Q: What is the target, and where does the binder sit?

A: It is a response regulator receiver protein from Asticcacaulis, possibly just one domain of it. A helical minibinder of 86 residues lies against a site made mostly of helices and loops, with charged and hydrophobic side chains. Structures and outcomes here all come from computation, not experiment.

Q: Here is the target: MTPPELHILIVDDNRGDAVLLTRALRSVLSEAVIETSPSGEQALQRLLGEGEYSGRPVPVLVLLDCRLPRLSGFQVLEKIRTDLALKEVRILLMSGLVTPEHVAEGERCGSDGHIEKPDSPHAFDDLAQALHGFTMDASGRGGPFRFPDGLLNRL

And the starting binder, our first reference: NEAAEEVIRLIDENPDLTEDEAEELLNEVSDDIIERLDELRRGRGEDDEELEEAIEEIIEFFMRIHEEVRRRIRRKLRKKLRRRRQ

The predicted pose of the binder on its target:
Amino acid sequence: MTPPELHILIVDDNRGDAVLLTRALRSVLSEAVIETSPSGEQALQRLLGEGEYSGRPVPVLVLLDCRLPRLSGFQVLEKIRTDLALKEVRILLMSGLVTPEHVAEGERCGSDGHIEKPDSPHAFDDLAQALHGFTMDASGRGGPFRFPDGLLNRL
Amino acid sequence: NEAAEEVIRLIDENPDLTEDEAEELLNEVSDDIIERLDELRRGRGEDDEELEEAIEEIIEFFMRIHEEVRRRIRRKLRKKLRRRRQ
Repeated sequence: MTPPELHILIVDDNRGDAVLLTRALRSVLSEAVIETSPSGEQALQRLLGEGEYSGRPVPVLVLLDCRLPRLSGFQVLEKIRTDLALKEVRILLMSGLVTPEHVAEGERCGSDGHIEKPDSPHAFDDLAQALHGFTMDASGRGGPFRFPDGLLNRL
Repeated sequence: NEAAEEVIRLIDENPDLTEDEAEELLNEVSDDIIERLDELRRGRGEDDEELEEAIEEIIEFFMRIHEEVRRRIRRKLRKKLRRRRQ
């Protein structure tokens, strides 16, 4: 018996981040479908099932960069959170440097937490393992999961 | 390689570097390398084991550069924040 494929969406205009995050996630979630969107507009089309994205499964997890062209990640998050069909989607904001202001704005907009983009192989490995546990919890395929101290930023 | 060195120099020389400017610099490094990878793949068949090994080596090299550039940016921005709070 094979459970349905899990879909994870990475929203980041930096192609390098997208490549590296995808590699990291595939190392721990080999059966997941990892999708990338380079803009907030494209991410919203994907999540709302518009046009070519019609019929695609709703992602269990979205990794959402705060800095995107035209629409900020905070604006994308606010839009997602007004759609009841997307209320179960776990959304983690990302930034190159996490500040208390970022965390506060993300919580106001409805994020599930804020992560700092990795800057070393150890940081990528730690994040990948945490995202595996988080994804398994979010999808009901694992027990309750808590991020190790320092990886998830919340108020 | 030369793009990454130029970006590192620009980061080091700019005391007022903003987060937006820093992310734009990192994007430039990433785009250049990924475009080169796309060009390599476009000219070859998918069964070319030697090409795939070369691509993987380039990706690992890129990963090191990307991490180094991000680490430098983060240090610069953290130092800037500490000075404001002092």

Binder Arg74 forms salt bridges with target Glu116 and Asp119 and hydrogen-bonds to the backbone of Gly96 and Lys117. I'd welcome your opinion on whether Arg74→Val pushes predicted affinity up or down.

A: Down, sharply, and the mutant has no reliable modelled placement. Valine is short and uncharged, so it presumably cannot replace any of those polar links.

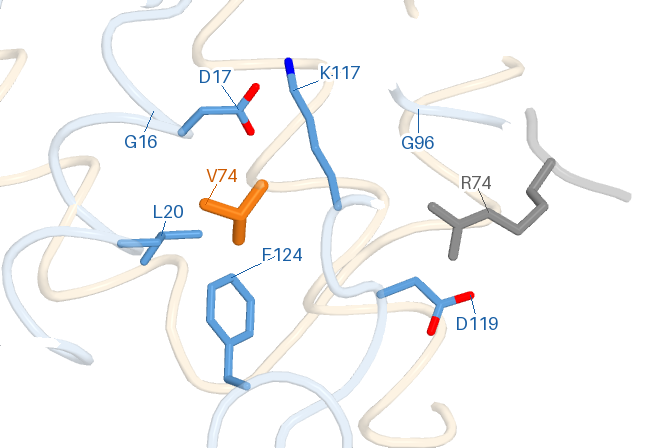
Arg74→Val, overlaid on the reference pose near target Gly96, Lys117 and Asp119, with the old side chain gray, the new orange and target residues blue. In every panel, a dashed line is a polar contact in that particular model; some don't hold up in repeat predictions, and the text doesn't count them.

Q: Binder Glu23 rests on target Arg67 but lies near the like-charged Asp17, while binder Ile34 contacts target Arg15. Would you expect Glu23→Asn with Ile34→Leu to destabilise the complex?

A: No, it is predicted to be stabilised, and this mutant becomes the reference. Asn23 only grazes Arg67, Leu34 keeps the Arg15 contact, and binder Glu19 and Arg85 gain salt bridges to target Arg67 and Glu101. Relieving charge repulsion may help, though neither change is tested alone.

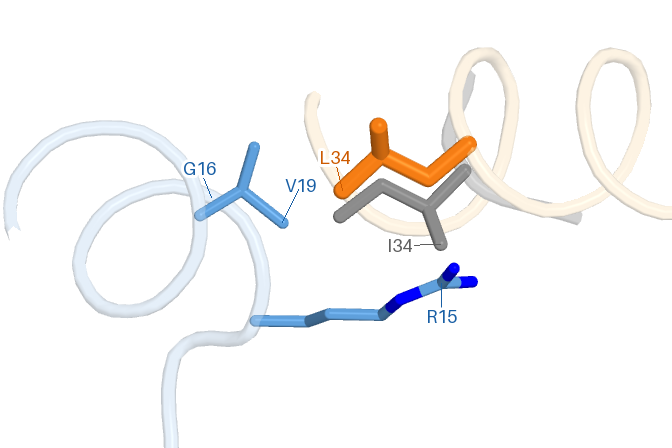
Ile34→Leu beside target Arg15, Gly16 and Val19.

Q: Binder Asn23 grazes target Arg67, and binder Asp38 pairs with target Arg15. What happens to predicted affinity with Asn23→Ser and Asp38→Gly?

A: It falls. Neither new residue keeps a lasting contact. The lost salt bridge is a plausible cause, and glycine may also loosen the helix.

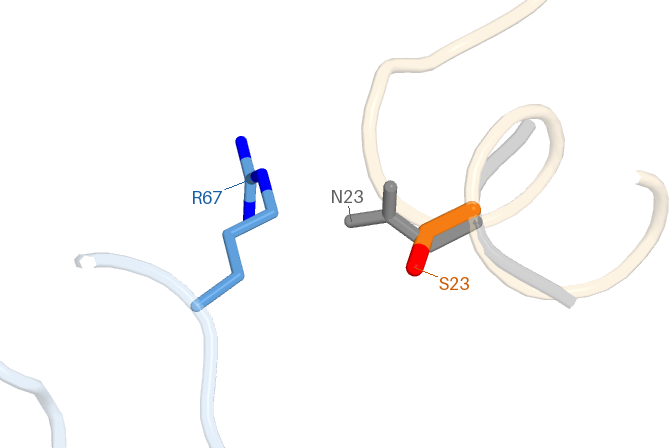
Asn23→Ser near target Arg67.

Q: Binder Ile59 lies against target Arg23. Does Ile59→Glu push predicted affinity up or down?

A: Up, making this the reference. Glu59 hardly reaches Arg23, and binder Ser30 loses its hydrogen bond to target Asn14, so the contacts don't explain the gain. An acid may simply suit the positive charge nearby.

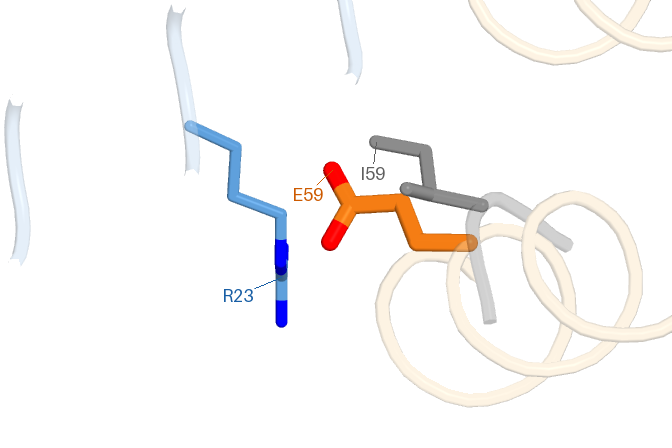
Ile59→Glu near target Arg23.

Q: Binder His66 sits against target Gly16, Asp17 and Leu20, hydrogen-bonding to Asp17, and binder Arg74 has its salt bridges and backbone bonds. Would you expect His66→Leu with Arg74→Lys to destabilise the complex?

A: Yes, severely, according to the prediction. Leu66 touches only Gly16. Lys74 retains both salt bridges but loses the bond to target Gly96. Despite some contacts gained elsewhere, the missing hydrogen bonds probably matter, though either change could be responsible.

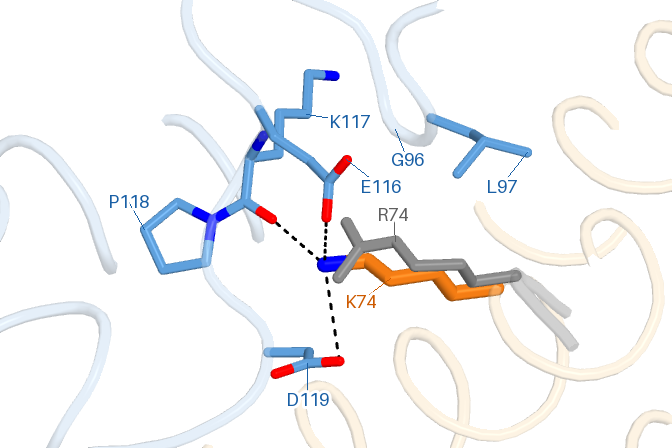
Arg74→Lys among target Gly96, Glu116, Lys117 and Asp119.

Q: Binder Glu67 lies across target Asp119, Ser120, Pro121 and Phe124, and binder Arg71 hydrogen-bonds to the Asp119 backbone. What happens to predicted affinity with Glu67→Ala and Arg71→Val?

A: It drops. Both new residues touch only Asp119, and the hydrogen bond is gone. Binder Met63 picks up Pro121 and Phe124, apparently without making up for the shorter side chains.

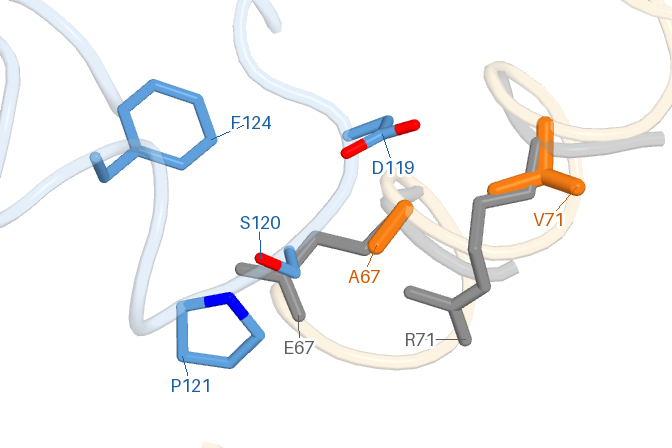
Glu67→Ala and Arg71→Val facing target Asp119, Ser120, Pro121 and Phe124.

Q: Binder Leu34 covers target Arg15 and Val19, while binder Arg78 contacts target Leu97 and pairs with Glu116. Which way do Leu34→Glu and Arg78→Lys move predicted affinity?

A: Far down. Glu34 makes no lasting contact, Lys78 keeps only Leu97, and the bridge from binder Asp38 to Arg15 disappears. Losing hydrophobic packing and two salt bridges together likely accounts for it.

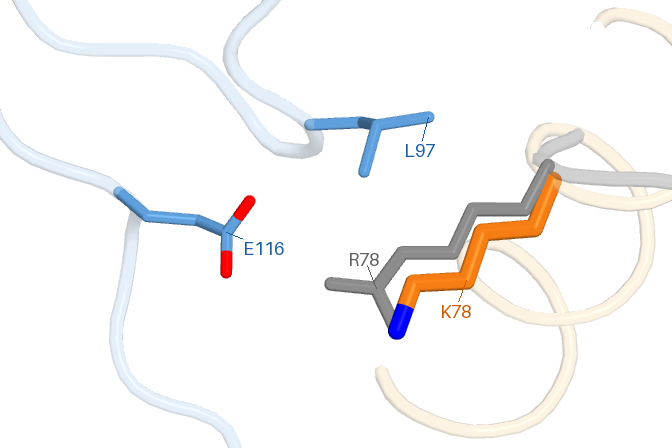
Arg78→Lys beside target Leu97 and Glu116.

Q: Binder Asn27 hydrogen-bonds to target Asn14, and binder Arg85 pairs with target Glu101. Would Asn27→Asp with Arg85→Lys destabilise the complex?

A: Yes, it is predicted to be less stable. Asp27 keeps the hydrogen bond but puts a negative charge near target Asp13, and Lys85 loses hold of Glu101. Either could contribute.

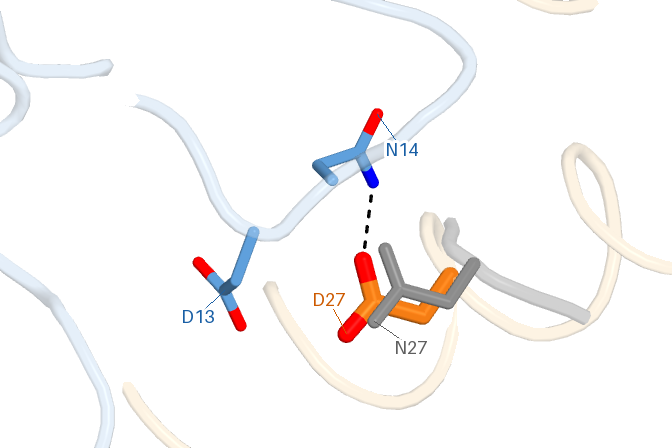
Asn27→Asp beside target Asp13 and Asn14.

Q: Binder Arg70 pairs with target Asp17 and lies against Asp119 and the like-charged Lys117. What happens to predicted affinity with Arg70→Val plus Leu34→Gln, at the binder position covering target Arg15 and Val19?

A: It falls steeply. Val70 touches only Asp119, giving up the salt bridge, and Gln34 just brushes Val19. Both mutants with a polar residue at 34 also lose the bridge from binder Asp38 to Arg15, hinting that leucine steadies this area.

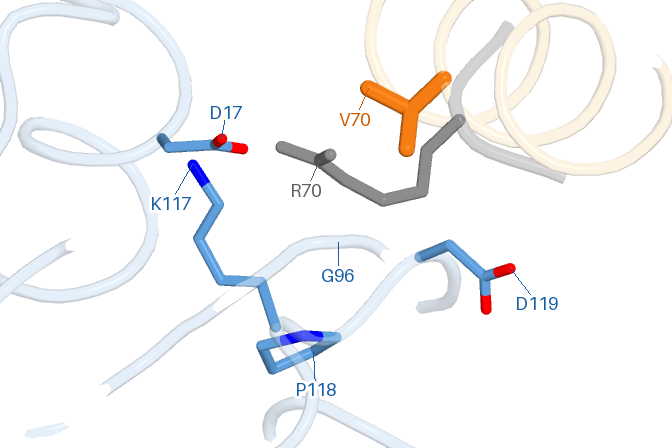
Arg70→Val near target Asp17, Lys117 and Asp119.

Q: Binder Asp20 pairs with target Arg67, and binder His66 hydrogen-bonds to target Asp17 beside Gly16 and Leu20. Do Asp20→Trp and His66→Tyr push predicted affinity up or down?

A: Neither direction, it seems, so the reference stays. Trp20 trades the salt bridge for packing against Arg67. Tyr66 preserves histidine's contacts, hydrogen bond included, and adds target Phe124. A polar ring may be what suits position 66, although the two changes could be offsetting each other.

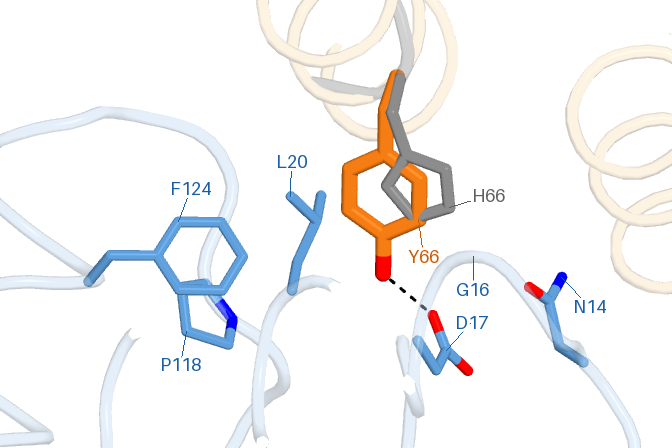
His66→Tyr among target Gly16, Asp17, Leu20 and Phe124.

Q: Binder Leu37 has no lasting contact with the target. Would you expect Leu37→Ile to destabilise the complex?

A: Yes, the prediction is a less stable complex. Ile37 makes no contact either, so the interface offers no explanation. Its branching near the backbone might suit the binder's helix less well.

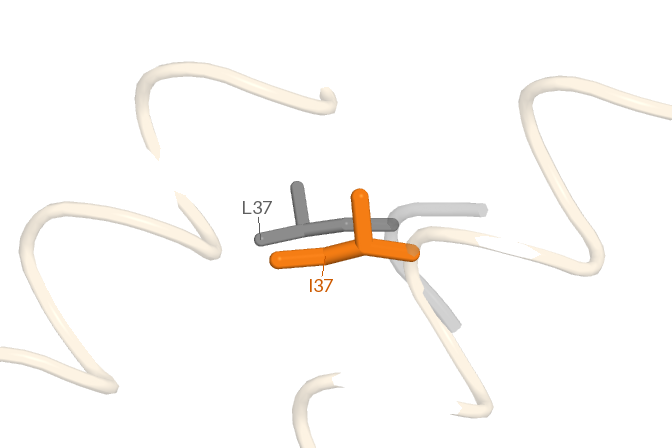
Leu37→Ile, with no target residue close enough to draw.

Q: Binder Glu59 grazes target Arg23, Phe62 contacts target Gly16 and Leu20, Met63 contacts target Leu20 and Arg23, and Arg71 bonds to the target's Asp119 backbone. What happens to predicted affinity with Glu59→Ala, Phe62→Tyr, Met63→Glu and Arg71→Gly?

A: It plunges, and no trustworthy bound arrangement emerges. A charge against hydrophobic Leu20 and a glycine within the helix are both suspects, but the four changes cannot be separated.

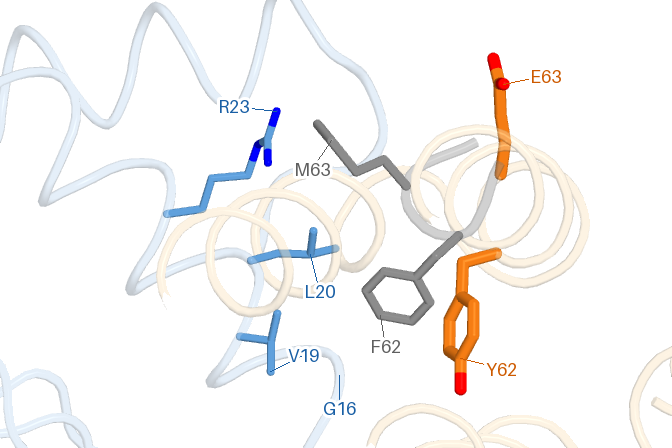
Met63→Glu and Phe62→Tyr, overlaid on the reference pose near target Gly16, Val19, Leu20 and Arg23.

Q: Binder Leu26 rests on target Asn14, and Ser30 brushes target Asn14 and Gly16. Binder Glu59 grazes target Arg23, and Met63 meets that residue and Leu20. Which way do Leu26→Thr, Ser30→Leu, Glu59→Leu and Met63→Trp move predicted affinity?

A: Strongly down, and where this mutant would sit is uncertain. The bulkier residues at 30 and 63 might crowd the target, but that is only a guess.

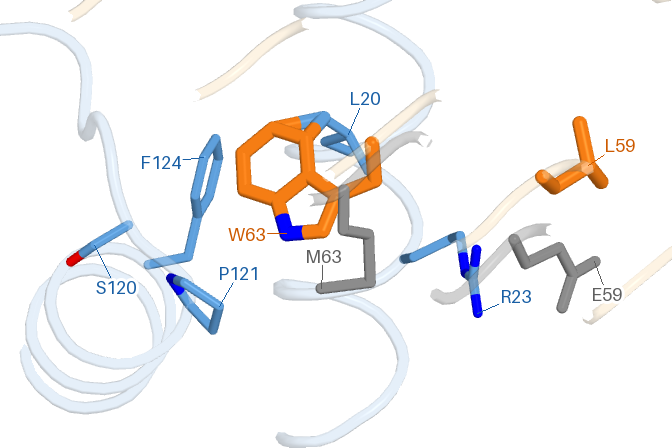
Met63→Trp and Glu59→Leu near target Leu20, Arg23, Pro121 and Phe124.

Q: Binder His66 bonds to target Asp17, Glu67 spans target Asp119 to Phe124, Arg74 bridges target Glu116 and Asp119, and Leu77 skims target Leu97. Would His66→Leu, Glu67→Phe, Arg74→Asn and Leu77→Asn destabilise the complex?

A: Yes, the predicted loss is large. Phe67 adds contacts with target Leu20 and Pro118, and Asn77 still skims Leu97. But Leu66 cannot hydrogen-bond to Asp17, Asn74 keeps only the bond to target Gly96, and binder Phe62 and Asp38 lose their contacts. The polar losses probably outweigh any benefit from Phe67.

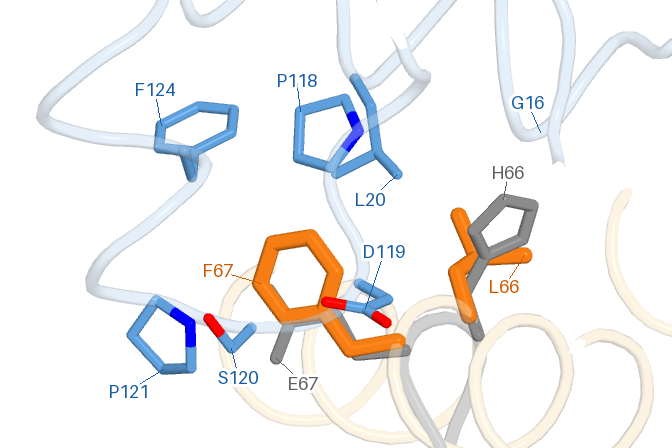
Glu67→Phe and His66→Leu near target Gly16, Leu20, Pro121 and Phe124.

Q: Binder Glu28 and Leu51 make no lasting target contact, Asp31 grazes target Arg15, and Glu67 lies on target Asp119, Ser120, Pro121 and Phe124. What happens to predicted affinity with Glu28→Ala, Asp31→Thr, Leu51→Met and Glu67→Leu?

A: It rises, and this becomes the reference. Of the new residues, only Leu67 holds the target, through the same neighbours as before. Binder Phe62 gains target Val19, and Met63 shifts from target Arg23 to Pro121. Leucine plausibly suits the proline and phenylalanine rings and removes an acid beside Asp119, though its effect isn't isolated.

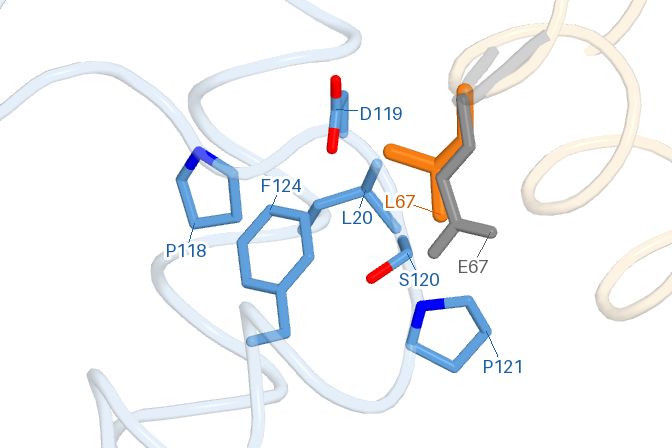
Glu67→Leu against target Asp119, Ser120, Pro121 and Phe124.

Q: Binder Glu35 only just reaches target Arg15. Does Glu35→Asp push predicted affinity up or down?

A: Neither, apparently, and it isn't kept. Asp35 forms a salt bridge with Arg15, and binder Arg41 no longer lies close to that like charge. With binder Asp38 already pairing there, a second acid may add little.

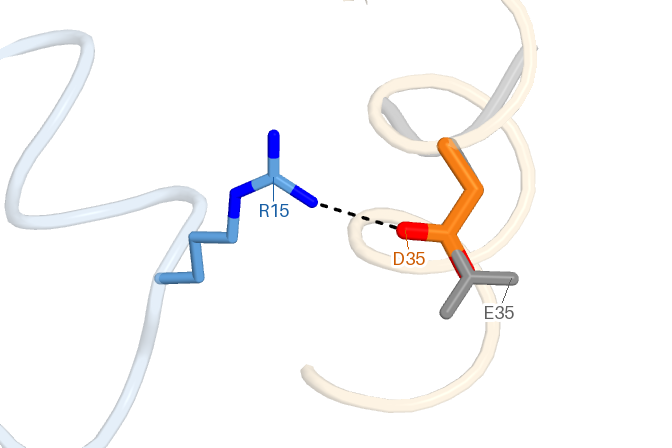
Glu35→Asp beside target Arg15.

Q: Binder Glu5, in the first helix, has no lasting target contact. Would you expect Glu5→Arg to destabilise the complex?

A: No, predicted stability is about the same, and the reference stands. Arg5 also stays clear of the target, which is probably why reversing the charge matters little.

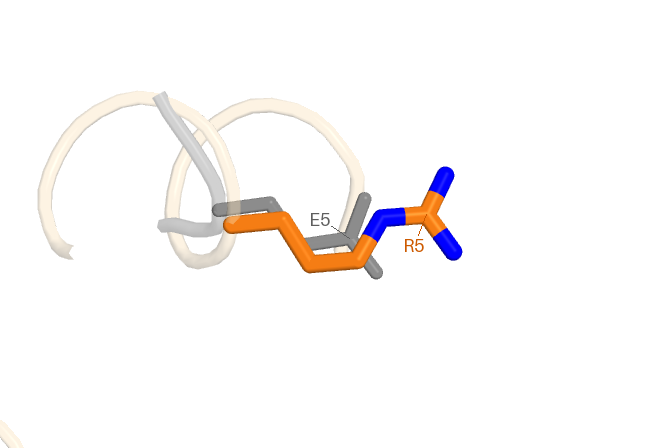
Glu5→Arg, with no target residue near enough to show.

Q: Binder Phe62 lies on target Gly16, Val19 and Leu20. What happens to predicted affinity with Phe62→Pro?

A: It falls a long way. Pro62 loses those contacts, while binder Leu34 leaves Val19 and Met63 leaves target Pro121. Proline removes a broad hydrophobic surface and probably distorts the helix too.

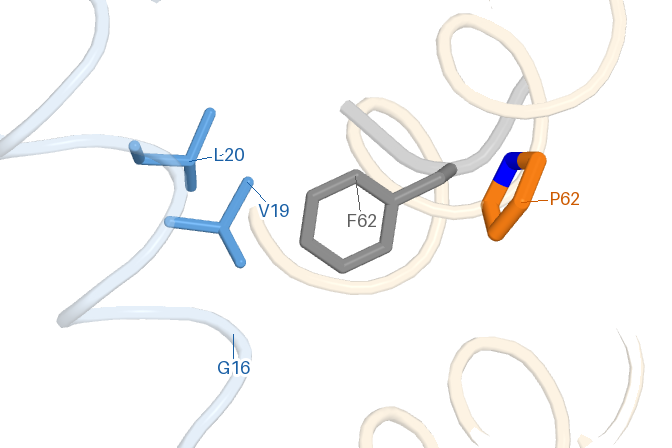
Phe62→Pro facing target Gly16, Val19 and Leu20.

Q: Which design is best overall?

A: The one carrying Glu23→Asn, Glu28→Ala, Asp31→Thr, Ile34→Leu, Leu51→Met, Ile59→Glu and Glu67→Leu. It is predicted to bind far better than the start, with a confidently modelled interface.

Its sequence is: NEAAEEVIRLIDENPDLTEDEANELLNAVSTDILERLDELRRGRGEDDEEMEEAIEEIEEFFMRIHLEVRRRIRRKLRKKLRRRRQ

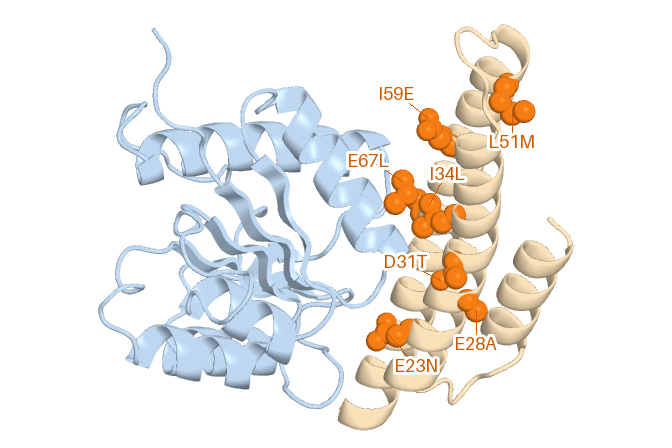
The whole final complex, with the target pale blue, the binder pale orange and side chains that differ from the start as orange spheres.

Q: So what does this target want from a binder?

A: The predictions favor hydrophobic packing bordered by matched charges. Binder Leu34, Phe62, Met63 and Leu67 cover target Val19, Leu20, Pro121 and Phe124. Position 66 appears to need a ring that can hydrogen-bond to target Asp17, either histidine or tyrosine.

Arginines along the binder's third helix meet the target's acids: Arg70 with Asp17, Arg74 with Glu116 and Asp119, Arg78 with Glu116, and Arg85 with Glu101. Arg71 and Arg74 also bond to the target backbone. Binder acids answer the target's arginines: Glu19 and Asp20 at Arg67, Asp38 at Arg15, and Glu60 at Arg23, with Glu59 also favored over isoleucine.

The clearest things to avoid, each tested alone, are valine at 74, proline at 62 and isoleucine at 37. With less certainty, since the changes come in groups, the predictions also disfavor polar residues at 34, leucine at 66, lysine in place of the interface arginines, glycine in the contacting helices, and acids facing target Asp13 or Asp17.